The target was a bacterial DUF2171 domain-containing protein: MIDLSSIKEHMPVVGSDGGHVGTIDHLDGQRIKLTKTDPEAGGHHHFIHVDSIASVEGGQVRLNRTKAEARDEWAMA

The starting binder was an antibody Fv, with each chain numbered sequentially (H: marks heavy-chain residues and L: light-chain residues; target residues have no prefix): VH: EVQLVESGGGLVQPGGSLRLSCAASGYTFTFGNLHWVRQAPGKGLEWVARVLPKYNLISYNQKFKGRFTLSVDNSKNTAYLQMNSLRAEDTAVYYCARALMQWWGQGTLVTVSS VL: DIQMTQSPSSLSASVGDRVTITCRSSQSSLDSYIYTPRHWYQQKPGKAPKLLIYTTSNLQSGVPSRFSGSGSGTDFTLTISSLQPEDFATYFCSQTTSLTTTFGQGTKVEIK

Folding the sequences together gives this model.
């Protein structure tokens, strides 16, 4: 069970491959909003669904898909 | 290692039909989009369609509306492009590619000629 | 429909030259309010395209640092800071929306 309460502003988000995806802004229901100021954000807020979270450990959120997969799915939103 | 292998290309007469396959391996098939992109001889790239297989969410280039149908079989990690009412201008190498299109297959040639 | 206009369509340059290729989107609403990522690809004869730059300015892993991307709004560019013999290829830009992906028509780079 992922403990969503452990997710804090400024935590990095990485893909399953370790690639940097984004930086936590805040939790928004079943989605987590990423900051638009992150160098990988392209000037936009992005959202990840909590179902894509594999772990929250060591001040970091890790996804169950790779960086490239996560970014590709952003375009569909 | 990610691999995409296209198949099903060949010679077909105008008005005919052909089904292309893209067999995928080395990644979780349901994550990320799978795309079909074509390239006519000596020409540029033309995006055909994409699917996000987890949700069967499909988008098409409007140019192909009604003639081309993209589908997936998640149990076989395979995508299909059904092409109907083929025309000479559909002659091209057809590629599948995934995610940010950093992974491409080798392509399969479709020739529409009488 | 989004159209992408690449310029130039072709160019000849010497090894060591700085080369710049520009893409312009036809749709004025493609700005910072709507996420429409833009990418650059290299294609050599007989090969599938290779991703160079994703989301305007991010260098893909394994791509030499002489390649860079920039831009905003309707215009974005690919720059090769010092052209090498292996950079002979055709370059394509792309733009992706929630519904479609569109490629530019390509720029053929020839080495003198």

All structures and outcomes described here were predicted computationally, and none was measured.

Design 1 carried H:Leu100Tyr/L:Tyr33Asp and was predicted to perform on par with its parent, the starting Fv. In CDR-H3, the tyrosine lay against target Ala68 and Asp72 as the leucine had, and added a backbone hydrogen bond to Asp72. In CDR-L1, either residue at L:33 only grazed His44. Both substitutions appeared tolerated, but neither was kept.

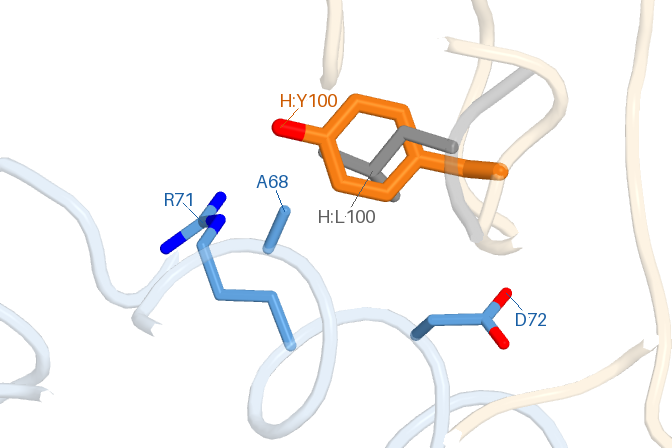
H:Leu100Tyr is shown beside target Ala68, Arg71 and Asp72, with the old side chain in gray, the new one in orange and target residues in blue. Here and below, any dashes link polar atoms that lie close in one sampled model; the text follows the consensus of the predictions, so the two can differ.

In design 2, H:Asn33Tyr/L:Thr97Glu, predicted engagement of the target waned sharply. H:Asn33 in CDR-H1 had hydrogen-bonded to Asp72 through both backbone and side chain and rested against Met76, whereas L:Thr97 in CDR-L3 had scarcely reached Ala75. The variant could not be placed reliably on the target. A ring may have been too bulky at H:33, although the new glutamate could also have been responsible.

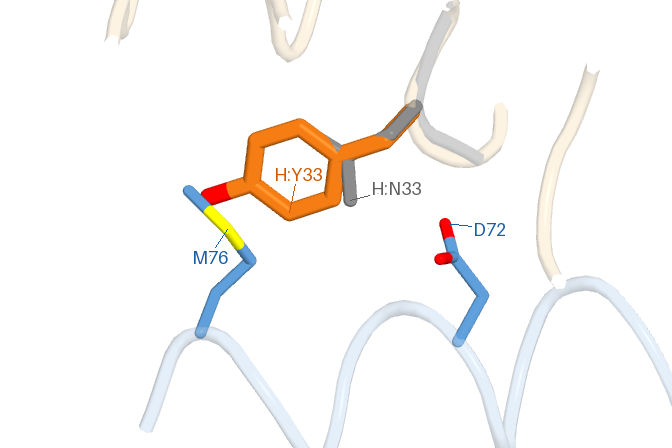
H:Asn33Tyr is superimposed on the parent pose near target Asp72 and Met76.

After H:Asn33Gln/H:Leu100Val in design 3, the modelled interface was plausibly far less stable. These substitutions lengthened one neighbour of Asp72 and shortened another, which had also covered Ala68. No dependable binding mode emerged, so a disturbed fit around Asp72 remained only an inference.

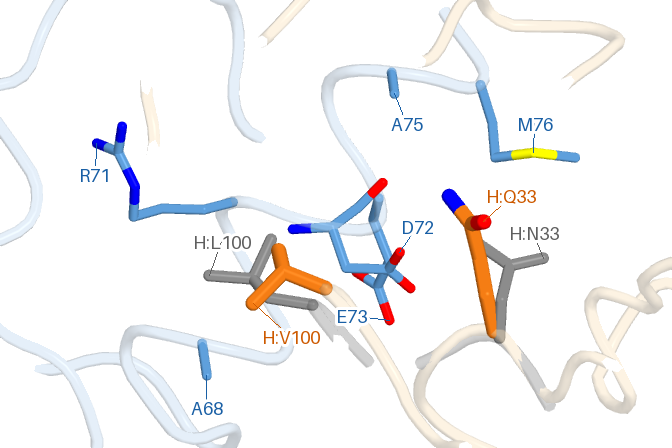
H:Asn33Gln/H:Leu100Val is overlaid on the parent pose, with target residues including Ala68, Asp72 and Met76.

Design 4, H:Asn33Val/L:Ser98Pro, was predicted to perform far better than the parent. Valine gave up the side-chain hydrogen bond to Asp72 but kept the backbone bond and the packing against Asp72 and Met76. In CDR-L3, proline lost the serine's main-chain bond to Ala75 and only brushed Ala75 and Ala77. Elsewhere, H:Ala99 and H:Leu100 gained backbone hydrogen bonds to Asp72, and the framework residue L:Tyr54 met Glu40. A compact nonpolar residue may have let CDR-H3 settle around Asp72, and proline may have stiffened its own loop, but the effects were not separated. This design became the parent.

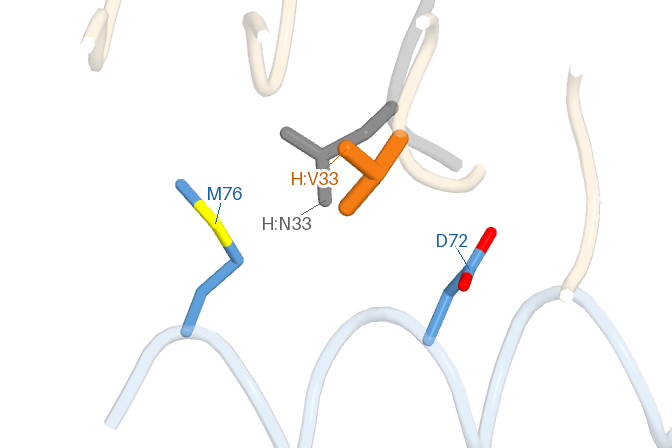
H:Asn33Val is shown with target Asp72 and Met76.

With H:Leu52Lys/H:Asn56Gly in design 5, computed engagement persisted essentially unchanged. Both sites lay in CDR-H2. Lysine preserved the leucine's packing against Glu73 and Met76 and hydrogen-bonded to the backbone of each, while H:56 made no lasting contact in either form. L:Pro37 and L:Thr96 also closed against Ala75. The added contacts brought no clear benefit, and the parent was retained.

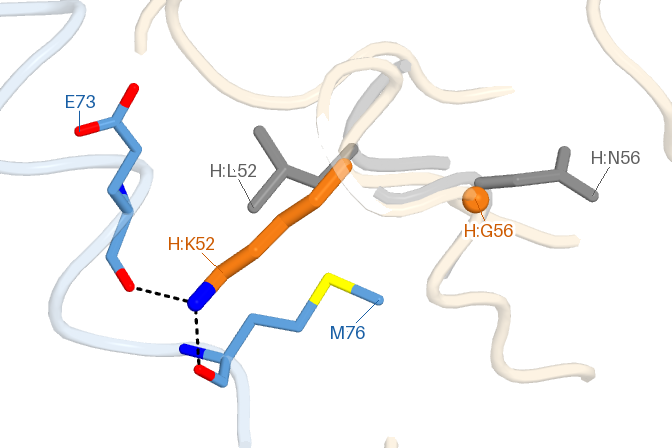
H:Leu52Lys/H:Asn56Gly is shown with target Glu73 and Met76.

Design 6 introduced H:Arg98Lys/L:Tyr35Ser, after which the interface was predicted to be much less stable. H:Arg98 in CDR-H3 had formed a salt bridge with Glu69, and the L:Tyr35 ring in CDR-L1 had lain against His44, His46, Trp74 and Ala75. The variant yielded no trustworthy pose. Serine presumably could not cover the same surface, and lysine, although still positive, has less reach than arginine.

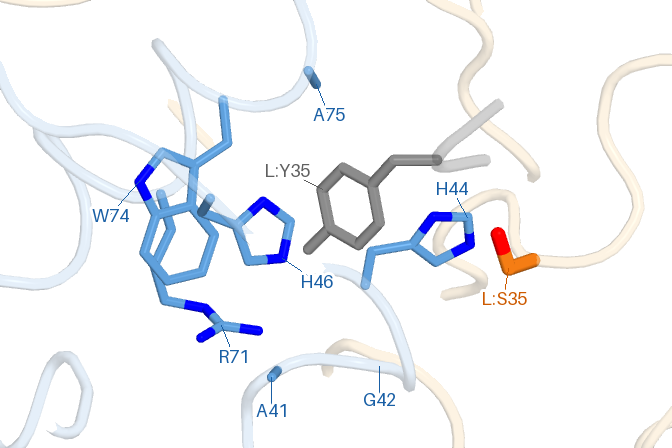
L:Tyr35Ser is placed on the parent pose among target residues including His44, His46, Trp74 and Ala75.

Design 7, H:Leu52Lys/L:Pro37Glu, performed better than the parent in the predictions. Lysine again added bonds to the backbone of Glu73 and Met76. In CDR-L1, a proline that had hardly touched Ala75 gave way to a glutamate that formed a salt bridge with Arg71. H:His35 gained a hydrogen bond to Asp72, L:Asp31 gained a backbone bond to His44, and H:Val33 reached Glu73, while L:Tyr54 withdrew from Glu40 and Arg71. Because the lysine had brought no clear gain in design 5, the new charge pair was the likelier cause, alone or together with it. Both substitutions were carried forward in the new parent.

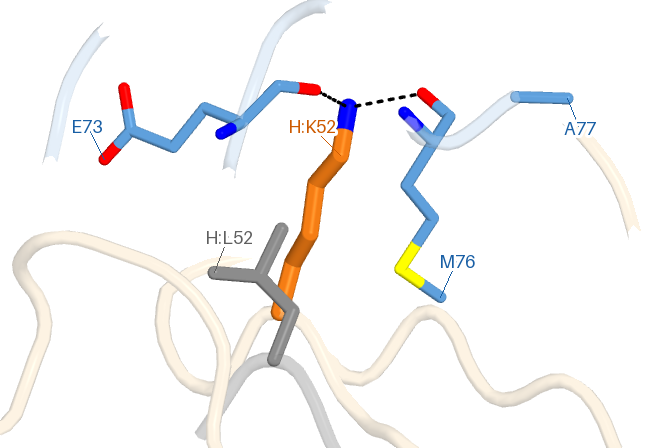
H:Leu52Lys is shown beside target Glu73, Met76 and Ala77.

Predicted engagement by design 8, H:Val33Leu/H:Leu100Met, waned. Both longer residues kept their predecessors' contacts, including the backbone bonds to Asp72. However, H:Lys52 lost its bonds to the target backbone and its packing against Met76, and L:Tyr54 returned to Glu40 and Arg71. Extra length near Asp72 may have displaced the neighbouring CDR-H2.

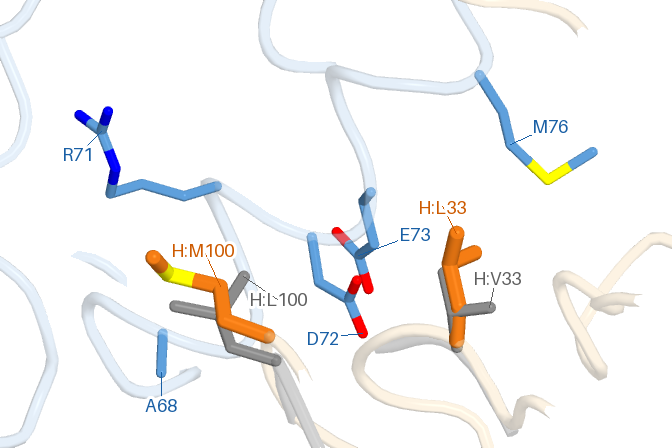
H:Val33Leu/H:Leu100Met is shown with target Ala68, Arg71, Asp72, Glu73 and Met76.

The modelled interface of design 9, H:Lys52Tyr/L:Thr55Glu, was plausibly far less stable. The substitutions removed the lysine bonded to the Glu73 and Met76 backbone and the CDR-L2 threonine that had packed and hydrogen-bonded against Arg71. Glutamate could in principle have paired with that arginine, but the complex could not be modelled with confidence, and the cause remained unassigned.

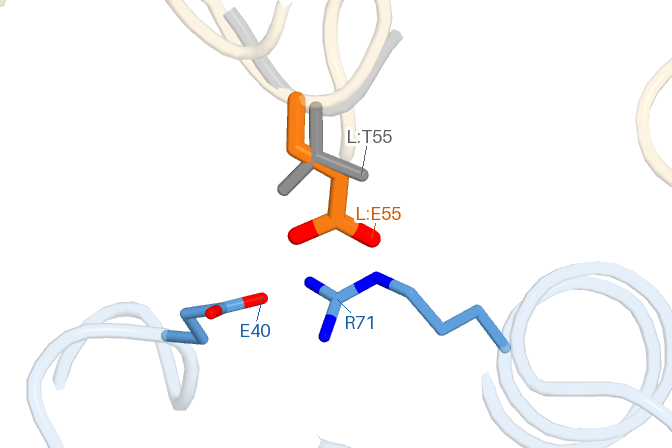
L:Thr55Glu is superimposed on the parent pose beside target Glu40 and Arg71.

Design 10, H:Tyr55Gln/L:Thr97Tyr, was predicted to perform far worse than the parent. H:Tyr55 in CDR-H2 had only skimmed His49, as L:Thr97 had Ala75, and neither replacement held a steady contact. The binder shifted, separating H:Val33 from Glu73 and Met76 and breaking the bond from H:His35 to Asp72. The slight direct contacts did not explain so large an effect; one or both sites may have supported loop shape.

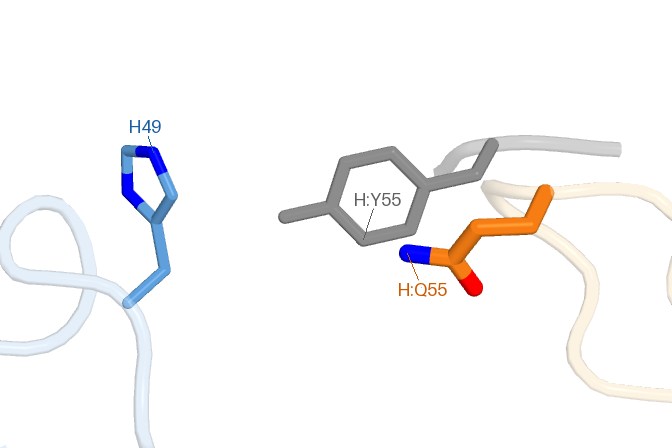
H:Tyr55Gln is shown with target His49.

In design 11, H:Lys52Leu/L:Tyr33Asn, computed engagement weakened. The restored leucine touched Glu73 but had no amine with which to bond the target backbone, and L:33 remained marginal to His44. Also lost were a salt bridge from H:Lys54 to Asp51, the H:His35 bond to Asp72 and the packing of H:Val33 against Glu73. This was consistent with a useful role for H:Lys52 in this parent, although the asparagine may have contributed to the decline.

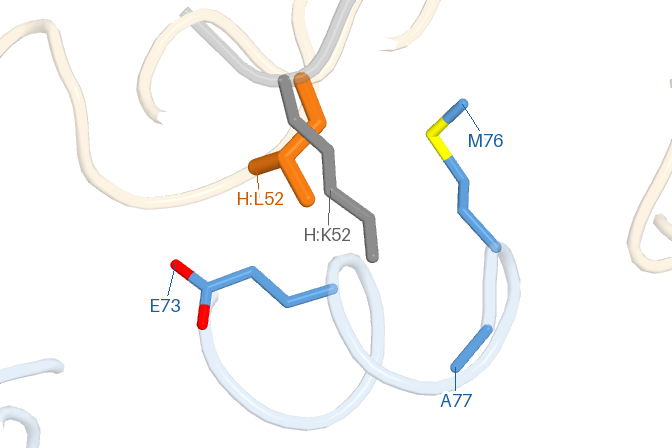
H:Lys52Leu is shown near target Glu73, Met76 and Ala77.

After H:Phe31Trp/L:Tyr35Arg in design 12, the interface was expected to be much less stable. In CDR-H1, tryptophan kept the phenylalanine's contacts with Asn64 and Arg65 but lost Glu69. L:Tyr35 had covered His44, His46 and Ala75 and hydrogen-bonded to Arg71, whereas arginine retained only His44. L:Asp31 also lost its bond to His44. Both replacements thus reached less of the target, and a positive charge near Arg71 may have added to the cost.

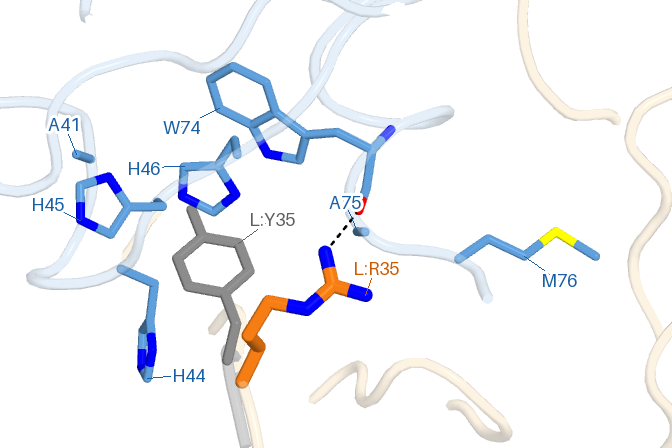
L:Tyr35Arg is shown among target residues including His44, His46, Trp74 and Ala75.

Design 13, H:His35Tyr/H:Val51Tyr, fared far worse than the parent in the predictions. The tyrosine at H:35 in CDR-H1 still hydrogen-bonded to Asp72 and now pressed against it, while that at H:51 in CDR-H2 lost the valine's faint contact with Met76. The pose changed: H:Phe31 moved from Asn64 and Glu69 to Asp51 and Ser52, and H:Gly32 lost its backbone bond to Glu73. The added bulk probably did not fit the original arrangement.

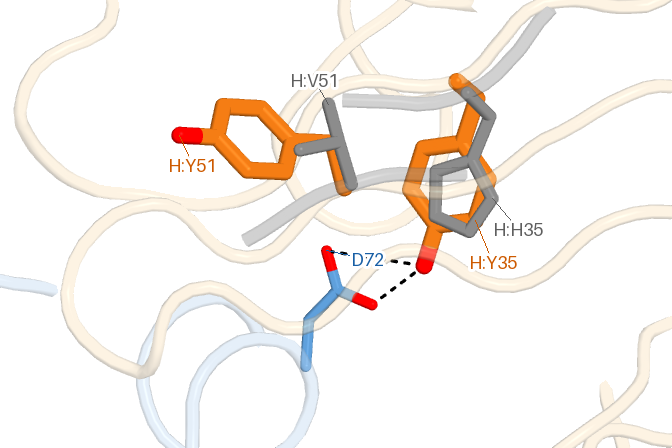
H:His35Tyr/H:Val51Tyr is shown with target Asp72, with the parent overlaid on the variant's pose.

With L:Ile34Asp/L:Thr55Val in design 14, predicted engagement declined. Valine resembles threonine in shape but lacks its hydroxyl, and it neither hydrogen-bonded to Arg71 nor packed closely against it. Aspartate in CDR-L1 lost the isoleucine's glancing contact with His44. L:Asn58 gained packing against Glu40, but the H:His35–Asp72 and H:Lys54–Asp51 interactions disappeared. A looser hold on Arg71 was one plausible explanation.

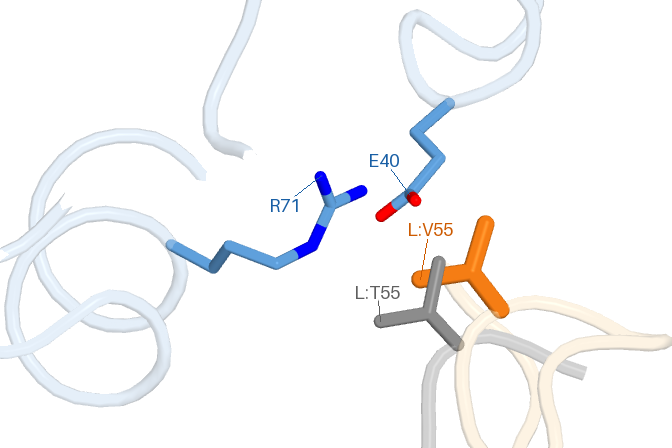
L:Thr55Val is shown beside target Glu40 and Arg71.

The modelled interface of design 15, L:Glu37Tyr/L:Asn58Arg, was plausibly less stable. Tyrosine exchanged the salt bridge to Arg71 for a hydrogen bond to His46 and packing against His46 and Ala75. In CDR-L2, arginine formed a salt bridge with Glu40, which asparagine had scarcely reached. Meanwhile, Arg71 lost its bond from L:Tyr35 and its packing with L:Thr55. The contacts around Arg71 appeared to be worth more than their replacements.

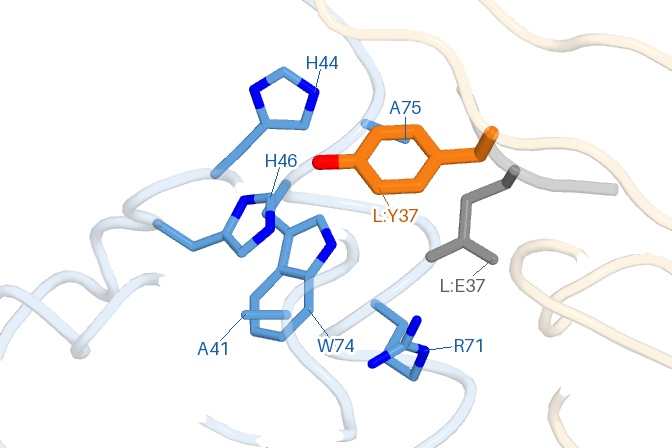
L:Glu37Tyr is shown with target residues including His46, Arg71 and Ala75.

Design 16, H:Val33Asn/L:Tyr33Asn, was predicted to perform far worse than the parent. Asparagine at H:33 added hydrogen bonds to Asp72 but lost the valine's contact with Glu73, while L:33 still only grazed His44. The H:Lys54–Asp51 and L:Asp31–His44 interactions were also lost. Together with design 4, this suggested that nonpolar fit at H:33 mattered more than extra hydrogen bonds, though neither design changed that site alone.

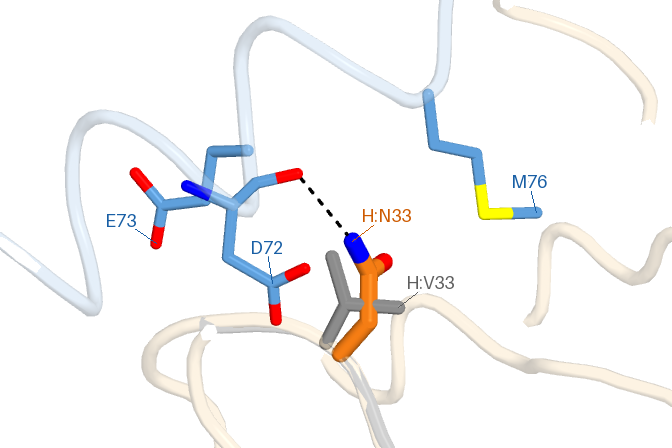
H:Val33Asn is shown with target Asp72, Glu73 and Met76.

Computed engagement by design 17, H:Ala99Gly/L:Tyr35Phe, fell steeply. H:Ala99 had rested against Ala68 and made a backbone bond to Asp72, and L:Tyr35 had hydrogen-bonded to Arg71. Although only a methyl and a hydroxyl were removed, no reliable pose was obtained. A more flexible CDR-H3, loss of the bond to Arg71, or both could have been responsible.

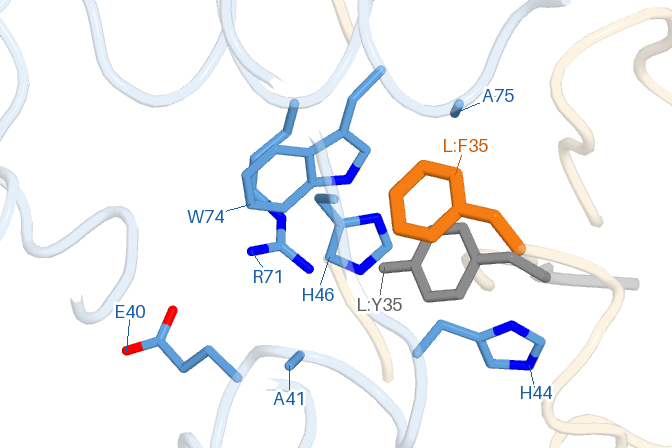
L:Tyr35Phe is overlaid on the parent pose with target residues including His44, His46, Arg71 and Ala75.

After H:Gly32Arg/H:Ile58Tyr in design 18, the interface was predicted to be far less stable. In CDR-H1, arginine replaced the glycine's backbone bond to Glu73 with a salt bridge to Glu69 and a bond to the Asn64 backbone, but lay against the like-charged Arg65. H:Phe31 lost its packing against Asn64, Arg65 and Glu69, apparently displaced by its new neighbour. In CDR-H2, tyrosine lost the isoleucine's slight contact with Met76. New light-chain contacts with Lys67, Ala68 and Arg71 did not compensate.

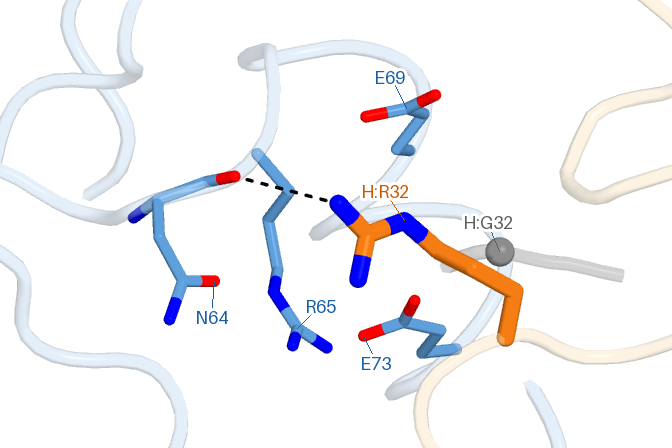
H:Gly32Arg is shown with target Asn64, Arg65, Glu69 and Glu73.

The best design overall was design 7, which carried H:Asn33Val/H:Leu52Lys/L:Pro37Glu/L:Ser98Pro, had a confidently modelled interface and was predicted to perform far better than the starting Fv: VH: EVQLVESGGGLVQPGGSLRLSCAASGYTFTFGVLHWVRQAPGKGLEWVARVKPKYNLISYNQKFKGRFTLSVDNSKNTAYLQMNSLRAEDTAVYYCARALMQWWGQGTLVTVSS VL: DIQMTQSPSSLSASVGDRVTITCRSSQSSLDSYIYTERHWYQQKPGKAPKLLIYTTSNLQSGVPSRFSGSGSGTDFTLTISSLQPEDFATYFCSQTTPLTTTFGQGTKVEIK

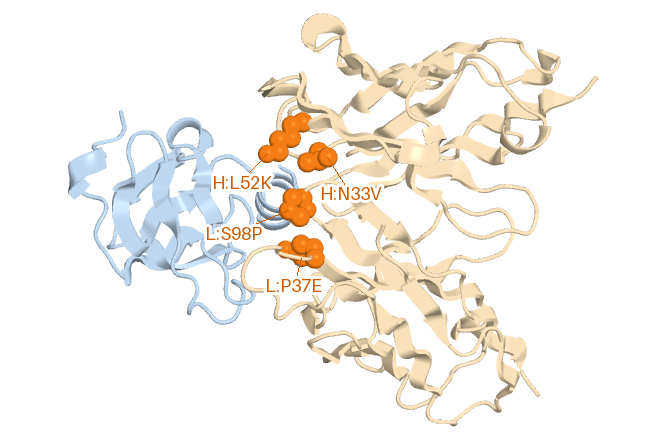
The whole final complex is shown with the target in pale blue, the binder in pale orange and the side chains that differ from the start as orange spheres.

Taken together, the predictions favored a binder fitted closely to the target helix from Lys67 to Ala75, especially at Asp72 and Arg71, although paired substitutions left each single-site preference an inference. Asp72 was held by backbone bonds from H:Val33, H:Ala99 and H:Leu100 and by a hydrogen bond from H:His35. This region favored a compact nonpolar residue at H:33 and accommodated alanine at H:99 and leucine at H:100, where tyrosine was also tolerated in the starting Fv. Arg71 favored an acidic partner at L:37, a small hydroxyl-bearing residue at L:55 and tyrosine at L:35, whose ring also covered His44, His46 and Ala75. Around this core, the favored design placed H:Phe31 against Asn64, Arg65 and Glu69, kept glycine at H:32, paired H:Arg98 with Glu69, bonded H:Lys52 to the Glu73 and Met76 backbone, and set L:Pro98 against Ala77.

The predictions disfavored designs that added bulk at H:31, H:32, H:33 or H:35, replaced L:Tyr35, or traded away contacts with Arg71. Additional hydrogen bonds or salt bridges did not by themselves improve a design, and residues with little direct contact were not always safe to change.